The site on ThiS, a thiamine biosynthesis protein from Colwelliaceae, poses a mixed chemical problem. Nonpolar side chains, exposed backbone groups and charges of both signs lie close together. An antibody Fv must cover the greasy parts while giving the polar groups partners to replace the water it displaces.

Target: MPTAKPQTASINIFINGESISLTDSSNNTLTDALTIYQQQNTALSNFALALNGEFISRADHPNTALKPNDSIDIFAPIQGG

Starting Fv: VH: DVQLQESGPSLVKPSQTLSLTCSVTGDSVSRHYWSWIRKFPGNRLEYMGYVDSDGDTTYNPSLKSRISITRDTSKNQYYLDLNSVTTEDTATYYCANNNLAYWGQGTLVTVSA VL: DIVLTQSPATLSVTPGNSVSLSCRASQSVEIQLHWYQQKSHESPRLLIKFASILESGIPSRFSGSGSGTDFTLSINSVETEDFGMYFCQQSEKSPRTFGGGTKLEIK

This is the structural model for those sequences.
Amino acid sequence: MPTAKPQTASINIFINGESISLTDSSNNTLTDALTIYQQQNTALSNFALALNGEFISRADHPNTALKPNDSIDIFAPIQGG
Amino acid sequence: DVQLQESGPSLVKPSQTLSLTCSVTGDSVSRHYWSWIRKFPGNRLEYMGYVDSDGDTTYNPSLKSRISITRDTSKNQYYLDLNSVTTEDTATYYCANNNLAYWGQGTLVTVSA
Amino acid sequence: DIVLTQSPATLSVTPGNSVSLSCRASQSVEIQLHWYQQKSHESPRLLIKFASILESGIPSRFSGSGSGTDFTLSINSVETEDFGMYFCQQSEKSPRTFGGGTKLEIK
Repeated sequence: MPTAKPQTASINIFINGESISLTDSSNNTLTDALTIYQQQNTALSNFALALNGEFISRADHPNTALKPNDSIDIFAPIQGG
Repeated sequence: DVQLQESGPSLVKPSQTLSLTCSVTGDSVSRHYWSWIRKFPGNRLEYMGYVDSDGDTTYNPSLKSRISITRDTSKNQYYLDLNSVTTEDTATYYCANNNLAYWGQGTLVTVSA
Repeated sequence: DIVLTQSPATLSVTPGNSVSLSCRASQSVEIQLHWYQQKSHESPRLLIKFASILESGIPSRFSGSGSGTDFTLSINSVETEDFGMYFCQQSEKSPRTFGGGTKLEIK
């Protein structure tokens, strides 16, 4: 019997101020969020990432679980050469 | 400002477990990733592993069968246990935050009979 | 594991001159490359994060450049307190790895 409403819970997070919806699961990681973000935006390369003000390196992205209303800042550092 | 300090024995016998404590002030052990790094004689640095904000661990595969990193959030401390040590485990051991921006002062552990 | 190769192993310089230290990665680490200084009897000190971002409190004579596999740490007008070991470290892939270091010493 189909339901009138989906039973899937999701969490909302922010990337550079843009609201992104993630499926509420044990797999909602920084990697997952970045995959969705890149589908909606230009593909990312050579960027730094801060989660709630703390820099998170790429090696940690697959193991960093996100919580509702987490704030992610993505930026490319300015290089002089 | 975050400060980290290692403590534990400076001499451990082969085949025993090396156990170290990192005491953290100025931040909560429950909020970030907390790492152990060691420096061997001859200036070779090795990243050993970390415990994350959920208490989950990730270890260097070279140490996976011997290493355990745990924490006690009520004491604001995290720990390194390295089992079955040999003289090749002689090194200066550092605790550090996840970005390796804050390091303890290091503690030399010598493994010798 | 990603191997980081630092060159030269030892670099002799007269204070006041400028130097460049090289770090080469065995595969791309994009900008997930960081530079540390370690003086005798001290802990490593983060200088540059993400290839080019100067850590707070680090003098502006330090700078970093590069992406992918080839990275440079530059010290403009070396001061006597700058002598010591310099390490690069990558955080693109687990396990994190360090370079073998460059010793900066007085000429």

All structures are computed, and each change in binding comes from a structure prediction model's assessment of the interface, not from measurement. Antibody residues are marked HC (heavy chain) or LC (light chain), and unmarked residues are the target's. Numbering is sequential along each chain. The starting Fv is the first running best.

## Variant 1: LC I31Y/Q32Y

Both mutations lie in CDR-L1. LC I31 packs against N46, F47 and P77, while LC Q32 rests on R58 and hydrogen-bonds to the backbone of F47 and R58. With both as tyrosine, the target is predicted to be bound far worse than by the running best.

The model cannot place the antibody confidently. The rings may be too bulky here, and tyrosine is unlikely to reproduce the glutamine's backbone bonds.

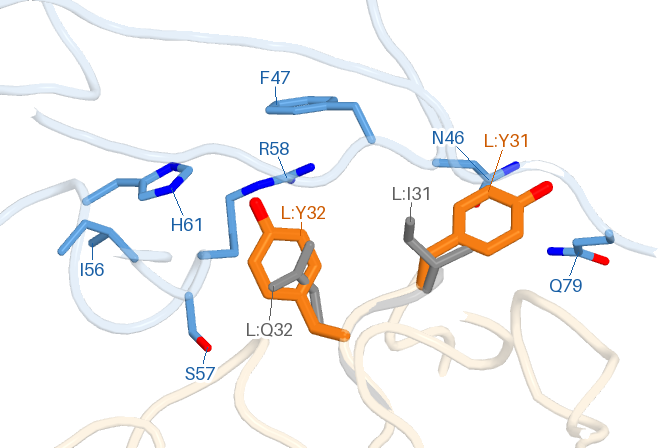
LC I31Y/Q32Y is overlaid on the earlier pose near N46, F47 and R58, with old side chains gray, new ones orange and target residues blue. Throughout, dashed lines are the polar contacts of just the one model drawn; only those that persist from model to model count as bonds in the text.

## Variant 2: HC Y50S/T58D

In CDR-H2, HC Y50 hydrogen-bonds to D60 and HC T58 grazes N63. The predicted effect of HC Y50S/T58D on binding is favorable, and this becomes the running best.

HC S50 makes no steady contact, and HC D58 puts a negative charge near the negative D60. These contacts do not explain the gain, though the tyrosine's hydrogen bond appears dispensable.

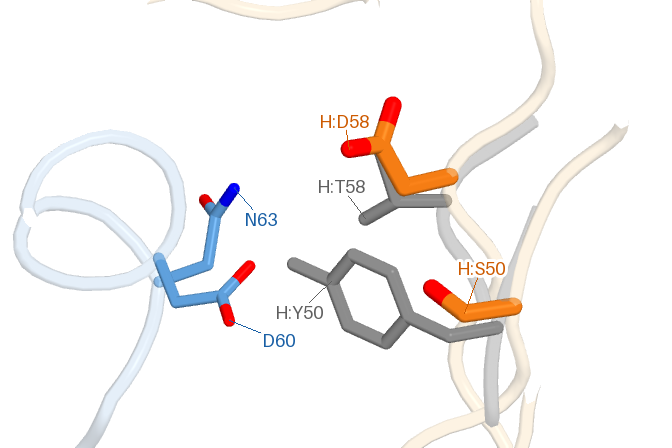
HC Y50S/T58D is shown with D60 and N63.

## Variant 3: LC I31M/Q32E/S52N

LC I31 now touches A48 as well as N46, F47 and P77, LC Q32 holds the F47 and R58 backbone, and LC S52 in CDR-L2 brushes P77 and Q79. This variant's predicted engagement with the target fades sharply.

LC M31 reaches only N46, LC N52 has no steady partner, and LC I53 loses its packing on P77. LC E32 packs on S57 and R58 and keeps the R58 backbone bond, but loses the one to F47. Glutamate lacks glutamine's amide hydrogen donor, which may account for part of the loss.

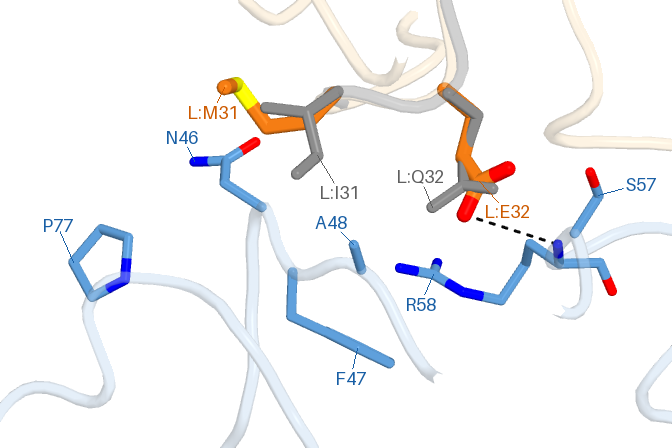
LC I31M/Q32E is shown with N46, F47, R58 and P77.

## Variant 4: LC E30H/Q32V

LC E30 packs on S45 and N46, bonds to the N46 backbone and forms a salt bridge with R58, the arginine that LC Q32 also contacts. Following LC E30H/Q32V, predicted binding is much weaker.

No reliable pose emerges. Histidine removes the negative charge and valine has no side-chain hydrogen bonds to offer, so the hold around R58 probably suffers from both.

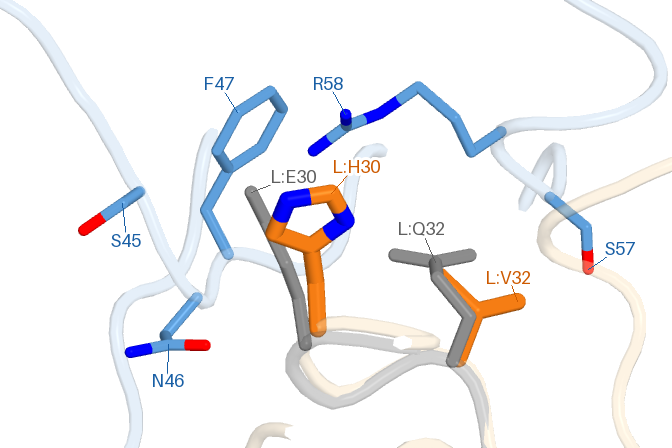
LC E30H/Q32V is overlaid on the earlier pose near N46, F47 and R58.

## Variant 5: LC K49D/S52G

The framework residue LC K49 packs on F55, while LC S52 only skims P77 and Q79. The modelled effect of LC K49D/S52G is strongly detrimental.

The pose is uncertain. Lysine's long hydrocarbon stem can lie against an aromatic ring, which a short aspartate would do poorly. Glycine may also loosen CDR-L2.

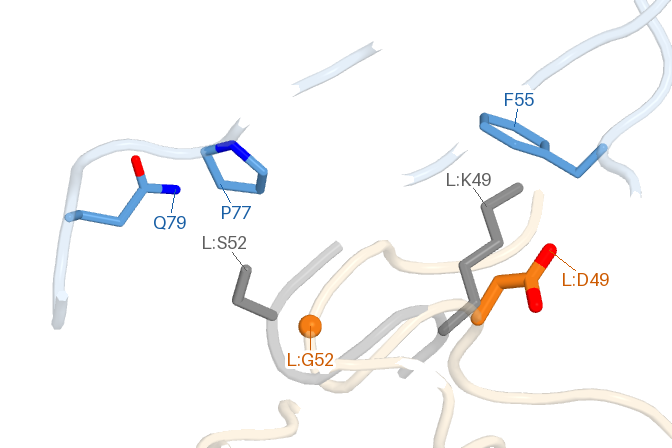
LC K49D/S52G is shown with F55, P77 and Q79.

## Variant 6: HC Y33S and LC I31M

HC Y33 in CDR-H1 packs on D60 and hydrogen-bonds to T64, while LC I31 covers the patch around F47 and P77. With serine and methionine in their places, predicted engagement falls steeply.

The model finds no convincing arrangement. Serine is probably too short to span D60 and T64, but the methionine may share the blame.

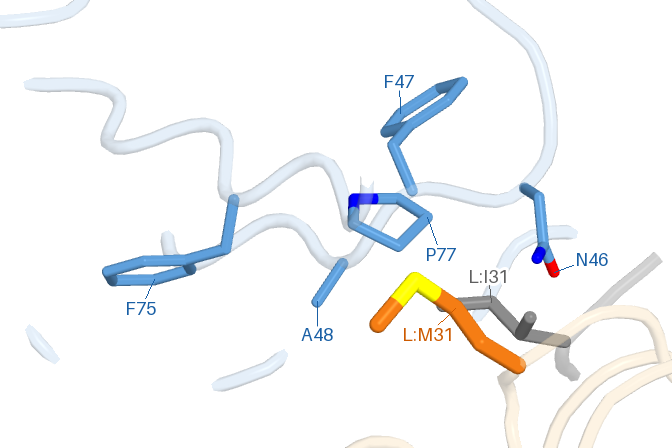
LC I31M is shown with N46, F47, A48 and P77.

## Variant 7: LC Q32S/K49L/R96H

LC Q32 bonds to the F47 and R58 backbone, LC K49 lies on F55, and LC R96 in CDR-L3 forms a salt bridge with D60. After these mutations, the target is expected to be bound far less well.

No dependable pose remains to inspect. Serine shortens the reach to the backbone, leucine reshapes the surface facing F55, and mostly neutral histidine is a poor partner for D60. Any of these could matter.

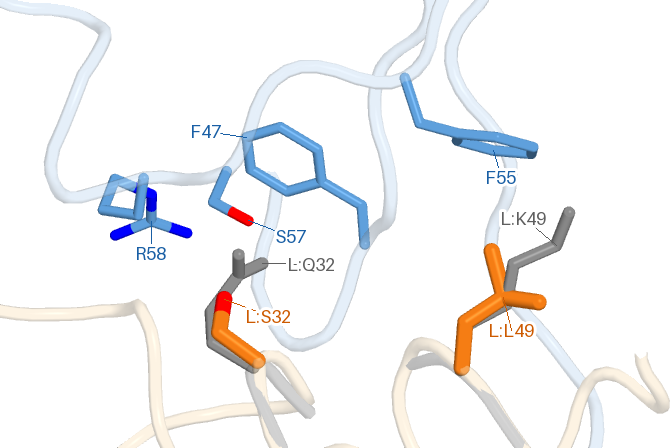
LC Q32S/K49L is overlaid on the earlier pose near F47, F55 and R58.

## Variant 8: HC H32F/Y33R

HC H32 packs on E54, and its neighbor HC Y33 contacts D60 and T64. The computed effect of HC H32F/Y33R is favorable, so both join HC Y50S/T58D in the running best.

HC F32 keeps E54 and extends onto the nonpolar L51 and I56. HC R33 still packs on D60 and now forms a salt bridge with it. Wider hydrophobic contact and complementary charge are both plausible causes, and this variant cannot separate them.

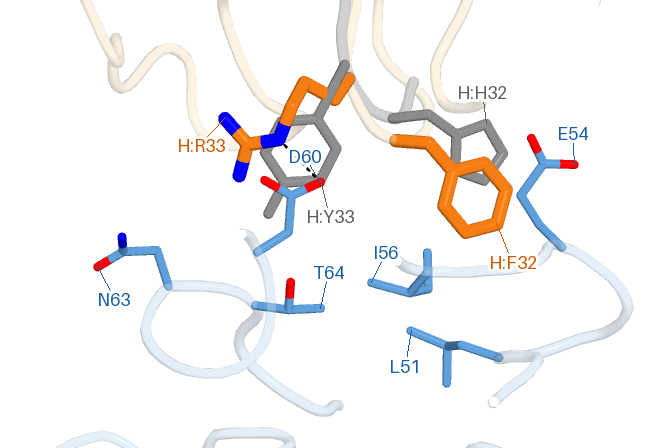
HC H32F/Y33R is shown with L51, E54, I56, D60 and T64.

## Variant 9: HC S50K and LC I53M/S94D

HC S50 has no steady partner, LC I53 in CDR-L2 grazes A48, and LC S94 in CDR-L3 grazes A59. With lysine, methionine and aspartate installed, predicted engagement intensifies, and all three are carried into the running best.

HC K50 forms a salt bridge with D60, and LC M53 packs on F55. HC R33 gains hydrogen bonds to T64 and the N63 backbone, while HC F32 leaves L51. HC D58 no longer sits close to D60, but LC D94 now does. The new salt bridge and packing may outweigh that repulsion.

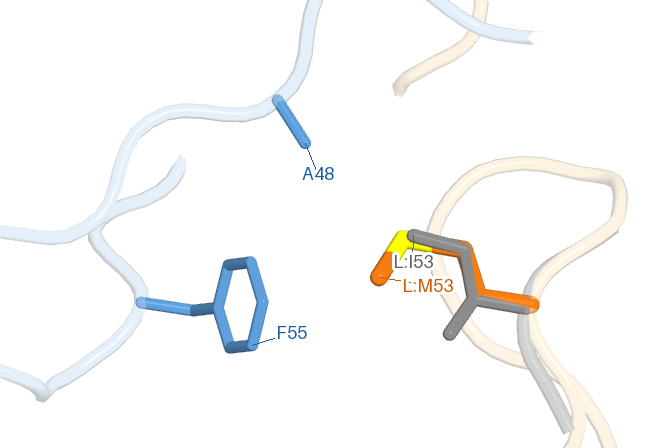
LC I53M is shown with A48 and F55.

## Variant 10: HC V29I and LC I31M/E92Y

HC V29 in CDR-H1 makes no steady target contact, and LC I31 packs on N46, F47 and P77. LC E92 in CDR-L3 packs on R58, salt-bridges to it and bonds backbone to backbone with A59. Following these mutations, the target is predicted to be bound much more weakly.

HC I29 stays out of contact, LC M31 keeps the isoleucine's partners, and HC N98 gains a bond to D60. LC Y92 preserves the packing and backbone bond but loses the salt bridge, and LC E30 lets go of the N46 backbone. The lost charge pairing with R58 is a likely contributor.

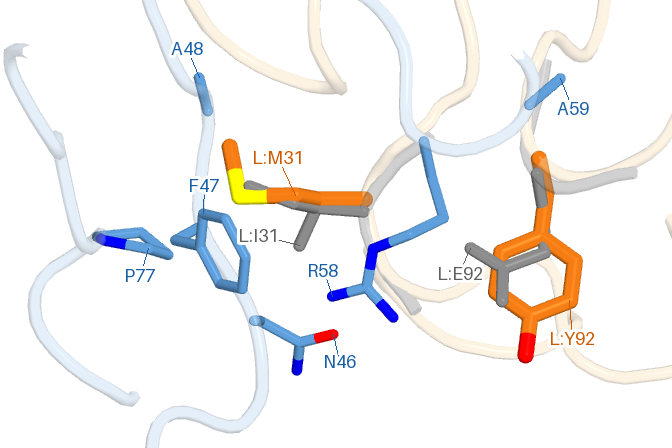
LC I31M/E92Y is shown with N46, F47, R58, A59 and P77.

## Variant 11: LC I31V/F50W

LC I31 sits on N46, F47 and P77, and LC F50 in CDR-L2 packs on A48 and F55. The predicted effect of LC I31V/F50W is detrimental.

Both new residues keep the old partners, and LC W50 adds S57. HC R31 also gains a salt bridge with E54, and LC M53 reaches P77. The contacts leave the decline unexplained, although the smaller valine or larger tryptophan may fit less snugly.

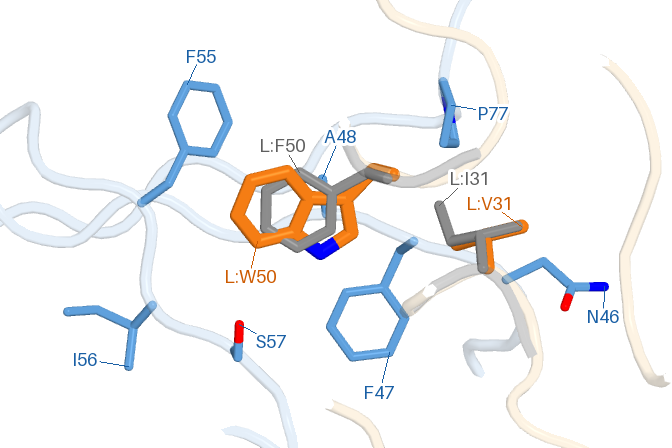
LC I31V/F50W is shown with F47, A48, F55, S57 and P77.

## Variant 12: HC F32I/N99Q and LC S91N

HC F32 packs on E54 and I56, and HC N99 in CDR-H3 lightly touches E54 and F55. LC S91 in CDR-L3 hydrogen-bonds to S57 and, through its backbone, to A59. This variant's modelled engagement fades greatly.

HC I32 only grazes E54, HC R33 stops packing on D60, and LC N91 trades the S57 bond for one to D60. New contacts appear, including HC Q99 packing on F55 and bonding to its backbone. They apparently cannot offset the lost ring packing and the rearrangement around S57.

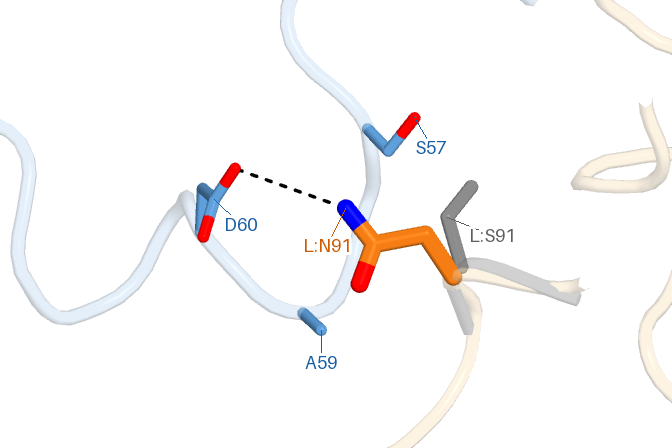
LC S91N is shown with S57, A59 and D60.

## Variant 13: HC N98L/N99I

In CDR-H3, HC N98 hydrogen-bonds to the F55 backbone, while HC N99 brushes E54 and F55. With both made nonpolar, predicted binding is far worse than for the running best.

HC L98 has no steady contact and HC I99 packs on E54. The pose shifts, and LC E92 loses its packing on R58 and its bond to A59. The backbone bond from HC N98, which leucine cannot supply, may help position the whole Fv.

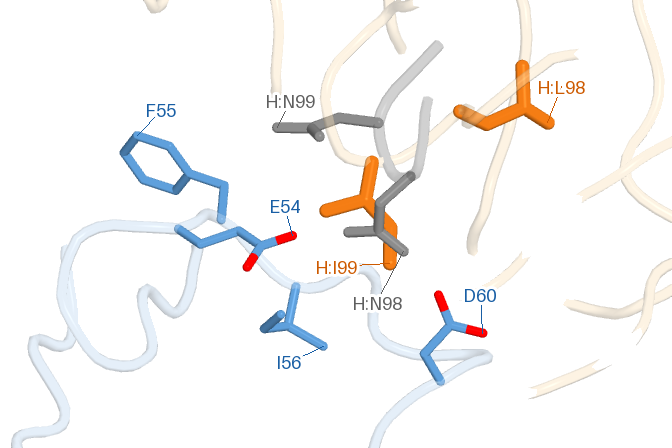
HC N98L/N99I is shown with E54, F55, I56 and D60.

## Variant 14: HC R33E and LC I31T

HC R33 packs on D60 and bonds to T64 and the N63 backbone, while LC I31 covers N46, F47 and P77. The computed effect of this pair of mutations is heavily unfavorable.

HC E33 loses the arginine's contacts and brings a like charge near D60. LC T31 keeps N46 and bonds to the F47 backbone, but no longer packs on F47 or P77. Repulsion and lost nonpolar contact probably both contribute.

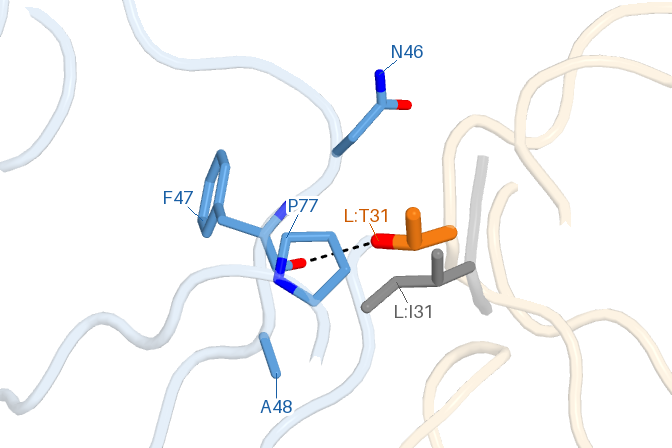
LC I31T is shown with N46, F47, A48 and P77.

## Variant 15: HC N99Q and LC I31D

HC N99 makes only glancing contact with E54 and F55, whereas LC I31 packs against N46, F47 and P77. With glutamine and aspartate substituted, predicted engagement drops sharply.

The model settles on no clear pose. Burying a carboxylate against F47 and P77 should be costly, but HC N99Q also appeared in variant 12 and cannot be cleared.

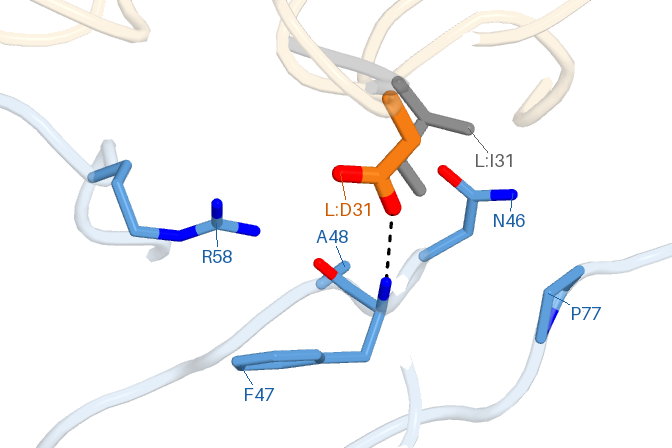
LC I31D is shown with N46, F47, R58 and P77.

## Variant 16: HC R33F and LC Q32R

HC R33 contacts D60, N63 and T64, and LC Q32 bonds to the F47 and R58 backbone. Following these mutations, the target is expected to be bound far more poorly.

The placement is unreliable. Phenylalanine has neither the charge nor the hydrogen-bonding groups to suit D60 and T64, and LC R32 would put a positive charge beside R58.

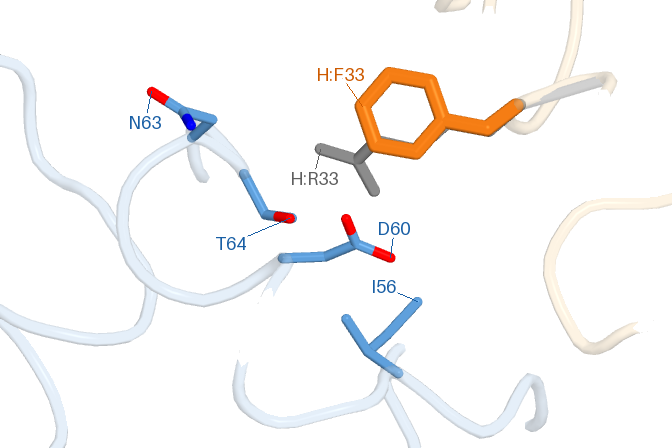
HC R33F is overlaid on the earlier pose near D60, N63 and T64.

## What this target wants

The best design overall is variant 9, which differs from the start by HC H32F/Y33R/Y50K/T58D and LC I53M/S94D. It has a confidently modelled interface and is predicted to bind far better than the starting Fv.

Final Fv: VH: DVQLQESGPSLVKPSQTLSLTCSVTGDSVSRFRWSWIRKFPGNRLEYMGKVDSDGDTDYNPSLKSRISITRDTSKNQYYLDLNSVTTEDTATYYCANNNLAYWGQGTLVTVSA VL: DIVLTQSPATLSVTPGNSVSLSCRASQSVEIQLHWYQQKSHESPRLLIKFASMLESGIPSRFSGSGSGTDFTLSINSVETEDFGMYFCQQSEKDPRTFGGGTKLEIK

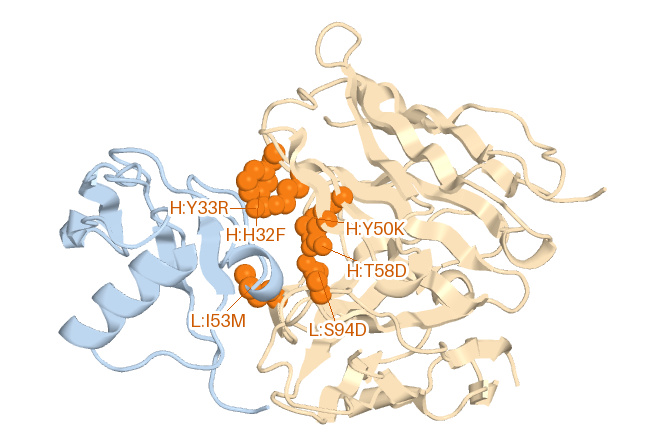
The final complex shows the target in pale blue, the binder in pale orange and side chains that differ from the start as orange spheres.

Because mutations always came in groups, each preference is an inference. The predictions favor opposite charges around the site's neighboring ions: HC R33, HC K50 and LC R96 at D60, and LC E30 and LC E92 at R58. HC D58 and LC D94 accompany predicted gains, but nothing shows that they help.

The predictions also favor keeping LC I31 against F47 and P77, and LC Q32 as a neutral amide for the F47 and R58 backbone. Every variant altering either fares worse. HC N98 and LC S91 supply compact polar groups for the F55 backbone and S57. Packing comes from the HC F32 ring on E54 and I56, and from LC K49, LC F50 and LC M53 around F55.

The predictions argue against a short, acidic or purely nonpolar residue at HC 33, a polar or differently shaped one at LC 31, and trading backbone hydrogen bonds or the R58 salt bridges for nonpolar bulk.